The target is a TonB family protein from the bacterial family Saprospiraceae. Its site combines a helix bearing both acidic and hydrophobic side chains, an acidic strand and some neighboring loops. The binder is a 121-residue nanobody.

Target sequence: MKQIFALFFLISSLGLSQVHAQEGEEPRFPGCEDALDYDCADMKMLQFLFSNLKHPQAAKDANVQGTVVASFTVKADGSISAPSVKEGLGHGCDEEVIRLINLMPKWIPGTDPEGNPIDMEWEIDVKFKN

Starting nanobody: QVQLVETGGGLVQPGGSLRLSCTASGFTFSRHIMNWVRQAPGKGLEWLSSISARSRTTLYADSVKGRFTISRDNAKNTLYLQMNSLQPDDTAVYFCAKQRRTFGNLAMDYWGQGTQVTVSS

The two are predicted to dock like this:
Amino acid sequence: MKQIFALFFLISSLGLSQVHAQEGEEPRFPGCEDALDYDCADMKMLQFLFSNLKHPQAAKDANVQGTVVASFTVKADGSISAPSVKEGLGHGCDEEVIRLINLMPKWIPGTDPEGNPIDMEWEIDVKFKN
Amino acid sequence: QVQLVETGGGLVQPGGSLRLSCTASGFTFSRHIMNWVRQAPGKGLEWLSSISARSRTTLYADSVKGRFTISRDNAKNTLYLQMNSLQPDDTAVYFCAKQRRTFGNLAMDYWGQGTQVTVSS
């Protein structure tokens, strides 16, 4: 009877620890002092996109607004590849988002749980408003 | 449902100051990066500033650095933008935006309705 109680307590404690320990790192935009500061990396990436965004004249002339959804690969060496528009607006907006992705510096690559760099997919949304 | 409501806009003279507020509901505000973005008449969206979930990191566009200060109060679910030394070129609709963060995905997924700031003599 005494040993059954102790066994139940130990099993409950171990289950929570194992779930947390099995994740690798995500890819991160460069420029932060702490490379594991995910908030800083995300903020730097958005600063980059909006600082370089050019609203196409064709979209303004056509009164086109909305969101372009695009994806790309952050490769194990940190290079950016395979940009693809998933949801477009036309009128130059799609090409502008592809241009922004191709203008990106190398990222800090993501890793598997053992810390090995791996290729990872990433997705961004860019809003165009008149 | 997620709501963001901007307040504090208005008419101000050049050189004046305004403080914008954005009250958030429908998500765990303290866990998200928040942004200020503006749109001047006839122009596209211009990102102004971002603040990390715990206020540890702030970033500013060059156009507003030194004049604008982003801050947040996580206990009140409120984002702030203190705007000093306002100029006519700062005339715009100002939006707060919630940054979405999911694995392999990053976006500003919810925006407020905006508040008008007009800088005019």

All structures and binding outcomes here are computed predictions, not measurements. Residues are numbered sequentially along each chain, without an antibody numbering scheme.

At the start, the binder's CDR1 and CDR2 meet the target helix around Asp39 and Met43. CDR3 reaches across to the strand at target Glu123, while the framework touches target Gln47, Phe50, Lys127 and Lys129. Each variant makes a swap in the template, meaning the best design so far.

It seems that S52F, placed in the template, is unfavorable to predicted binding. The binder's Ser52, in CDR2, rests against target Asp39, and with phenylalanine there the nanobody cannot be placed on the target with confidence. A large, greasy ring may be a poor neighbor for that carboxylate. Serine stays.

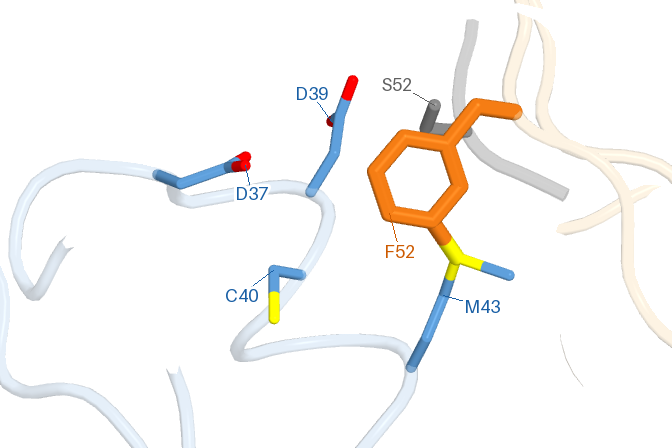
The S52F swap, with the old side chain in gray, the new one in orange, and target Asp37, Asp39, Cys40 and Met43 in blue. These views use one predicted model apiece and draw its polar contacts as dashes; the text follows the consensus of the predictions, so the two can differ.

With R101L, modelled binding suffers. Arg101, in the binder's CDR3, forms salt bridges with target Glu26 and Asp42 and leans on Tyr38. The leucine variant yields no reliable structure of the complex, but an uncharged side chain cannot make those bridges, which is the likely cost.

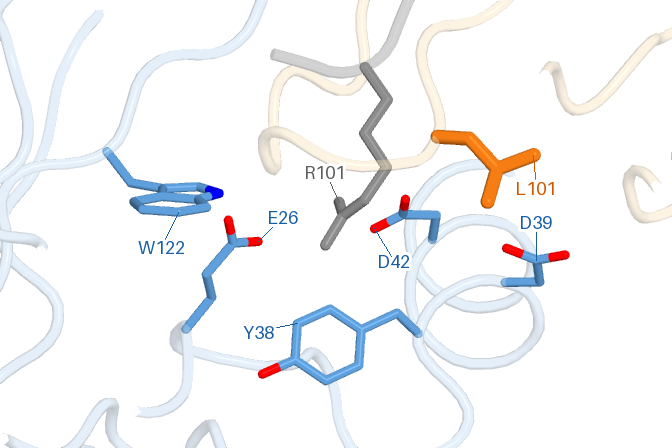
R101L among target Glu26, Tyr38, Asp39, Asp42 and Trp122.

For the S52V variant, binding is predicted to deteriorate. How it sits on the target is uncertain, so the fate of the contact with target Asp39 is unknown. Valine is far smaller than phenylalanine, which suggests that even modest bulk, or the loss of serine's hydroxyl, is unwelcome here.

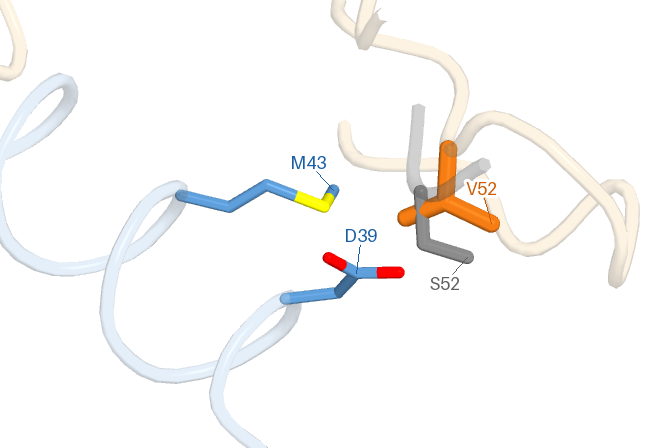
S52V beside target Asp39 and Met43.

Following R101S, the target is expected to be bound less well than by the template. No trustworthy arrangement emerges to replace the salt bridges to target Glu26 and Asp42. A small polar residue falls short just as a hydrophobic one does, pointing to arginine's charge and reach as the useful features.

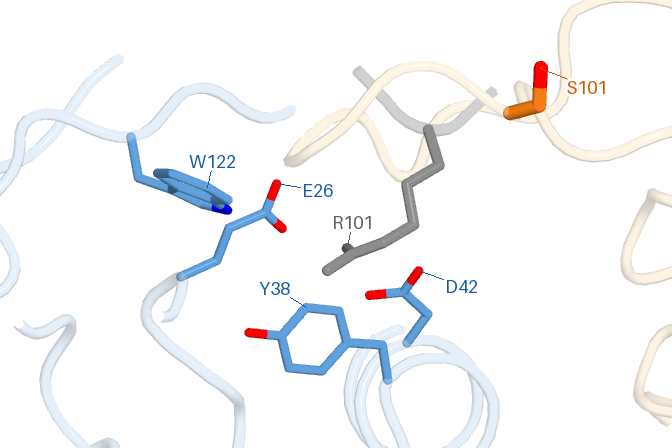
R101S with target Glu26, Tyr38, Asp42 and Trp122.

If the binder takes on L59N, its predicted engagement with the target is impaired. Leu59, in CDR2, lies against target Met43 and Lys44, whose long side chains offer nonpolar surface. Polar asparagine presumably covers that surface poorly, although the modelled complex is too uncertain to show it.

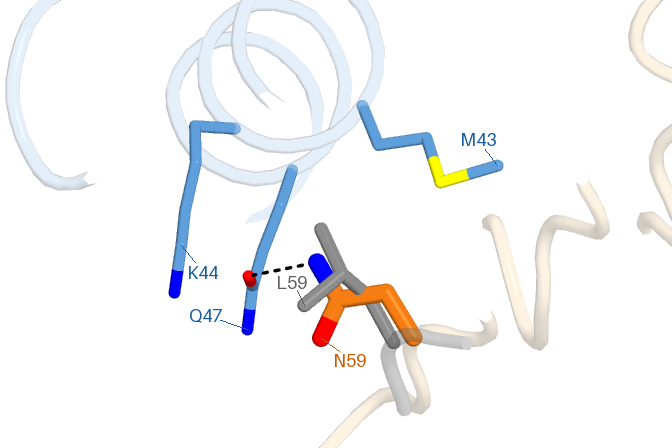
L59N near target Met43, Lys44 and Gln47.

The A107N swap seems inconsequential for computed binding. The binder's Ala107, in CDR3, touches target Asp125, and asparagine keeps that contact while adding a hydrogen bond to it. Elsewhere, binder Phe103 loses touch with target Met120, so gain and loss may cancel. The template keeps alanine.

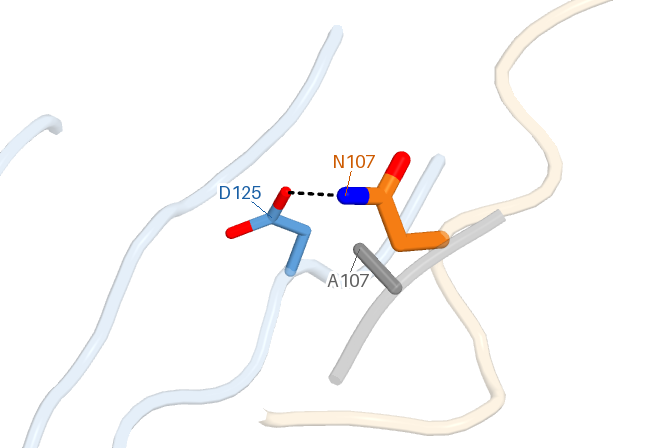
A107N next to target Asp125.

As for Q99R, predicted binding suffers. Gln99, near the base of the binder's CDR3, sits against target Leu46, while the arginine variant has no dependable placement. A longer, charged side chain may be hard to fit beside that leucine, even with target Asp42 nearby.

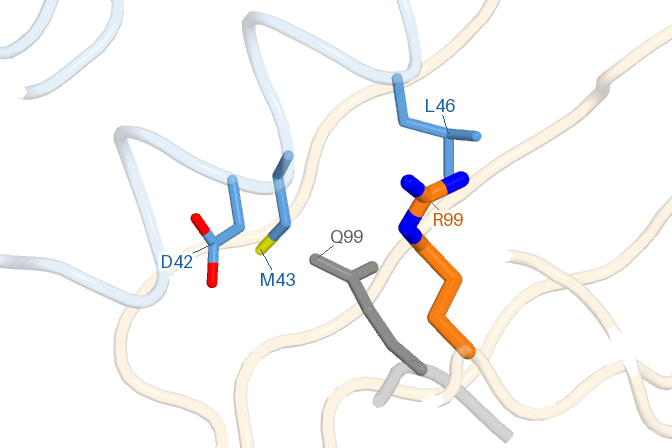
Q99R with target Asp42, Met43 and Leu46.

For the S50I variant, modelled binding to the target deteriorates. The binder's Ser50, in CDR2, touches target Met43. Isoleucine might look like a natural partner for methionine, yet the prediction settles on no convincing complex. There may be too little room for a branched side chain. The template is still the starting design.

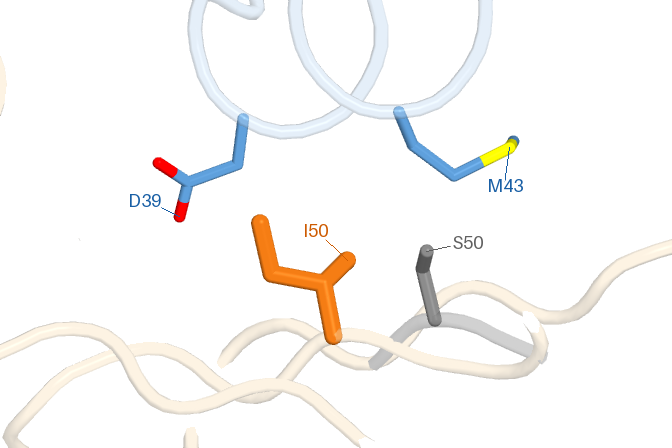
S50I beside target Asp39 and Met43.

Following N105H, the target is predicted to be bound far better than by the template. Asn105, in the binder's CDR3, hydrogen-bonds to target Glu123. Histidine keeps that bond, rests against the same glutamate and also hydrogen-bonds to target Asp125.

Next door, binder Leu106 gains a backbone-to-backbone hydrogen bond with Asp125, while binder Arg100 gives up its salt bridge to that residue. Fuller pairing between CDR3 and the target strand plausibly outweighs the lost bridge. This variant becomes the template.

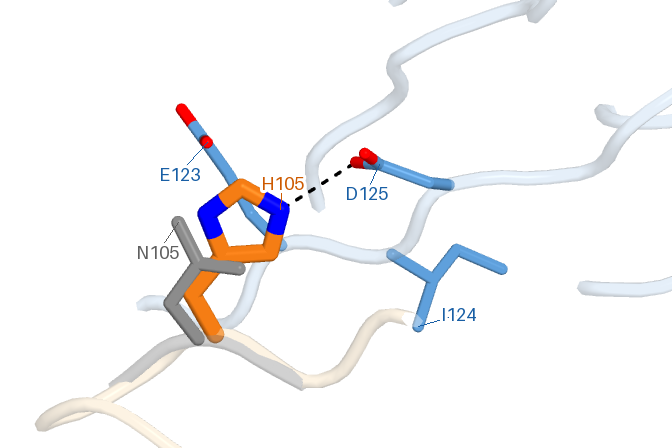
N105H along target Glu123, Ile124 and Asp125.

If the binder takes on S52Y, its engagement is expected to be severely impaired. Where serine touches only target Asp39, tyrosine also contacts Asp37, Cys40 and Met43, hydrogen-bonding to Asp37 and the backbone of Cys40.

However, the backbone of binder Ala53 loses its hydrogen bond to target Asp39, binder Thr57 leaves target Met43, and binder His105 loses its bond to target Glu123. The ring appears to win its own contacts by unseating others, and the swap is dropped.

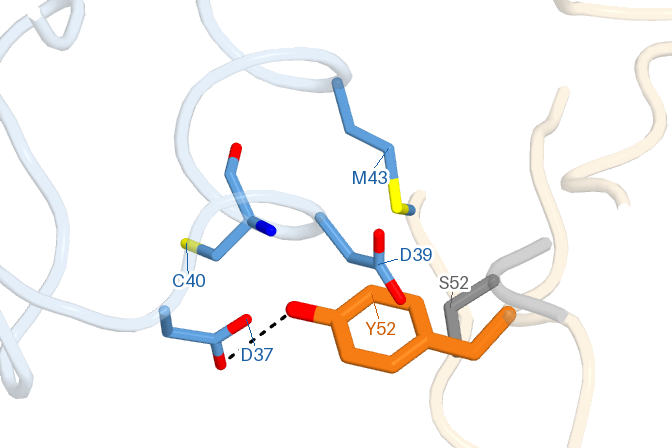
S52Y among target Asp37, Asp39, Cys40 and Met43.

Placed in the template, S50M appears strongly unfavorable to predicted binding. Methionine touches target Met43 just as serine does, but target Asp39 loses both its contact with binder Ser52 and its hydrogen bond to the backbone of binder Ala53. The extra length probably props CDR2 away from the helix.

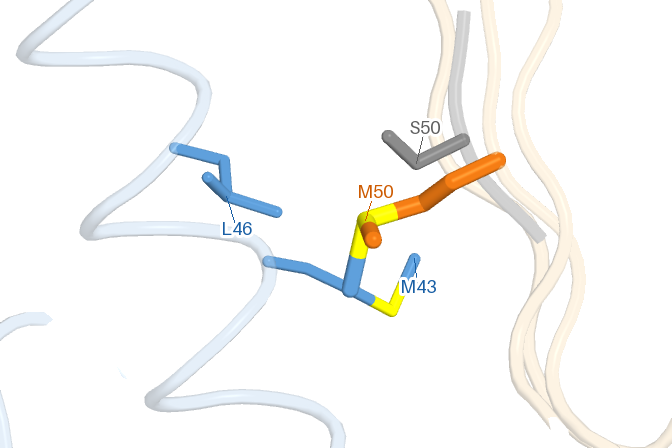
S50M near target Met43 and Leu46.

With F103L, computed binding is essentially unaffected. Phe103, in the binder's CDR3, lies against target Glu26, which leucine only grazes. The aromatic ring apparently adds little beside this acidic loop. The template is unchanged.

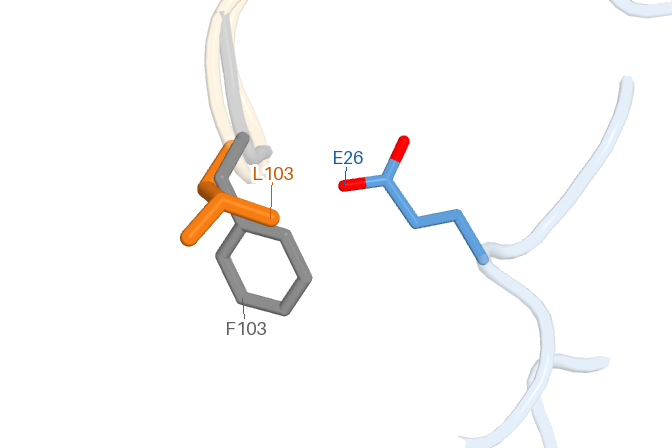
F103L next to target Glu26.

For the S50E variant, binding is predicted to deteriorate sharply. Glutamate keeps the contact with target Met43, but binder Ser52 and Ala53 again let go of target Asp39, and binder Leu106 loses its backbone bond with target Asp125. Negative charge may add to the trouble at an acidic site, though size is the simpler explanation, since isoleucine, methionine and glutamate are all larger than serine.

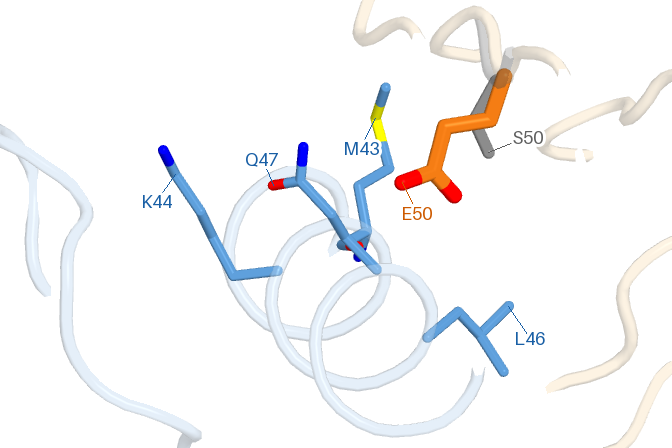
S50E with target Met43, Lys44, Leu46 and Gln47.

Following F103R, the target is expected to be bound better than by the template. Arginine lies against target Glu26 as phenylalanine does, and adds a salt bridge to it and a hydrogen bond to the backbone of target Gly24. A positive hydrogen-bond donor seems to suit this loop better than either hydrophobic residue. The swap joins N105H in the template.

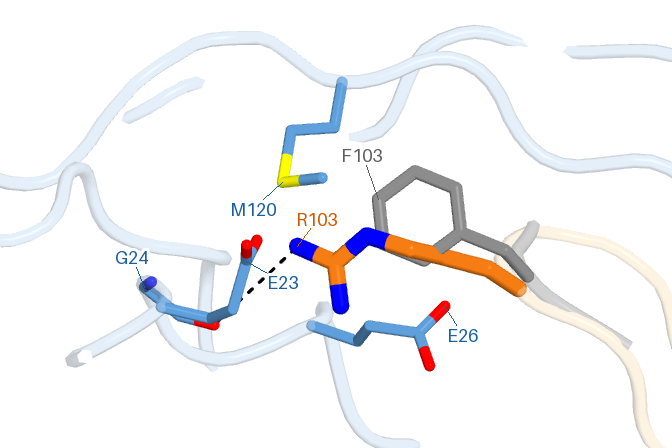
F103R among target Glu23, Gly24, Glu26 and Met120.

If the binder takes on Q99T, its predicted engagement with the target is enhanced. Glutamine rests on target Leu46, whereas threonine hardly reaches it, and binder Arg103 loses its salt bridge to target Glu26. These contact changes do not explain the gain. A shorter side chain may ease crowding, which would also fit the result for Q99R. The swap is kept.

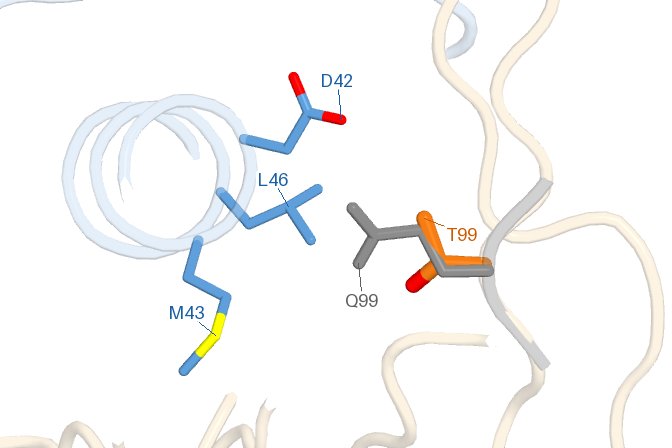
Q99T with target Asp42, Met43 and Leu46.

The best design overall carries Q99T/F103R/N105H. It is predicted to bind far better than the start, and its interface is modelled with confidence.

Final nanobody: QVQLVETGGGLVQPGGSLRLSCTASGFTFSRHIMNWVRQAPGKGLEWLSSISARSRTTLYADSVKGRFTISRDNAKNTLYLQMNSLQPDDTAVYFCAKTRRTRGHLAMDYWGQGTQVTVSS

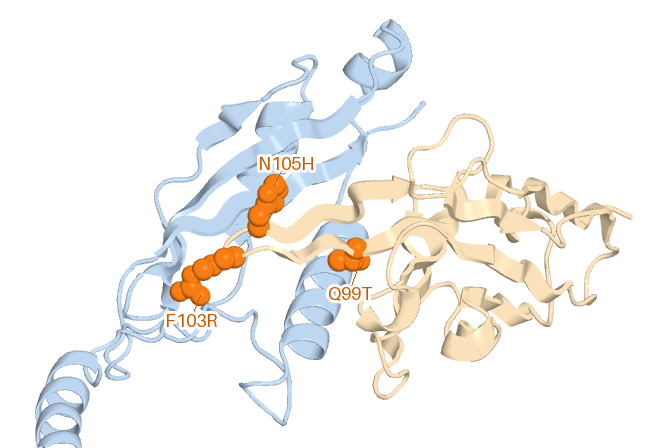
The whole final complex, with the target in pale blue, the binder in pale orange and the side chains that differ from the start as orange spheres.

Against this target, the predictions favor a CDR3 that pairs with the strand and answers the surrounding acids. Binder Gly104 and Leu106 supply backbone hydrogen bonds along the stretch from target Glu123 to Asp125, and histidine at binder position 105 brings the largest predicted gain. Arginine is preferred at binder position 101, where it bridges target Glu26 and Asp42, and at 103, where in the final model it rests on Glu26 and forms a salt bridge with target Glu23.

Along the helix, the predictions favor leucine at binder position 59, over target Met43 and Lys44, and compact threonine at 99. Binder Trp47, Leu106 and Met108 cover the hydrophobic patch of target Met45, Leu46 and Phe50, though no variant tests them. Binder positions 50 and 52 do best as serine, probably because it lets CDR2 stay close to target Asp39.

The binder changes to avoid, by these predictions, are added bulk at 50 or 52, loss of the arginine at 101, a polar residue such as asparagine at 59, and a long, charged side chain at 99.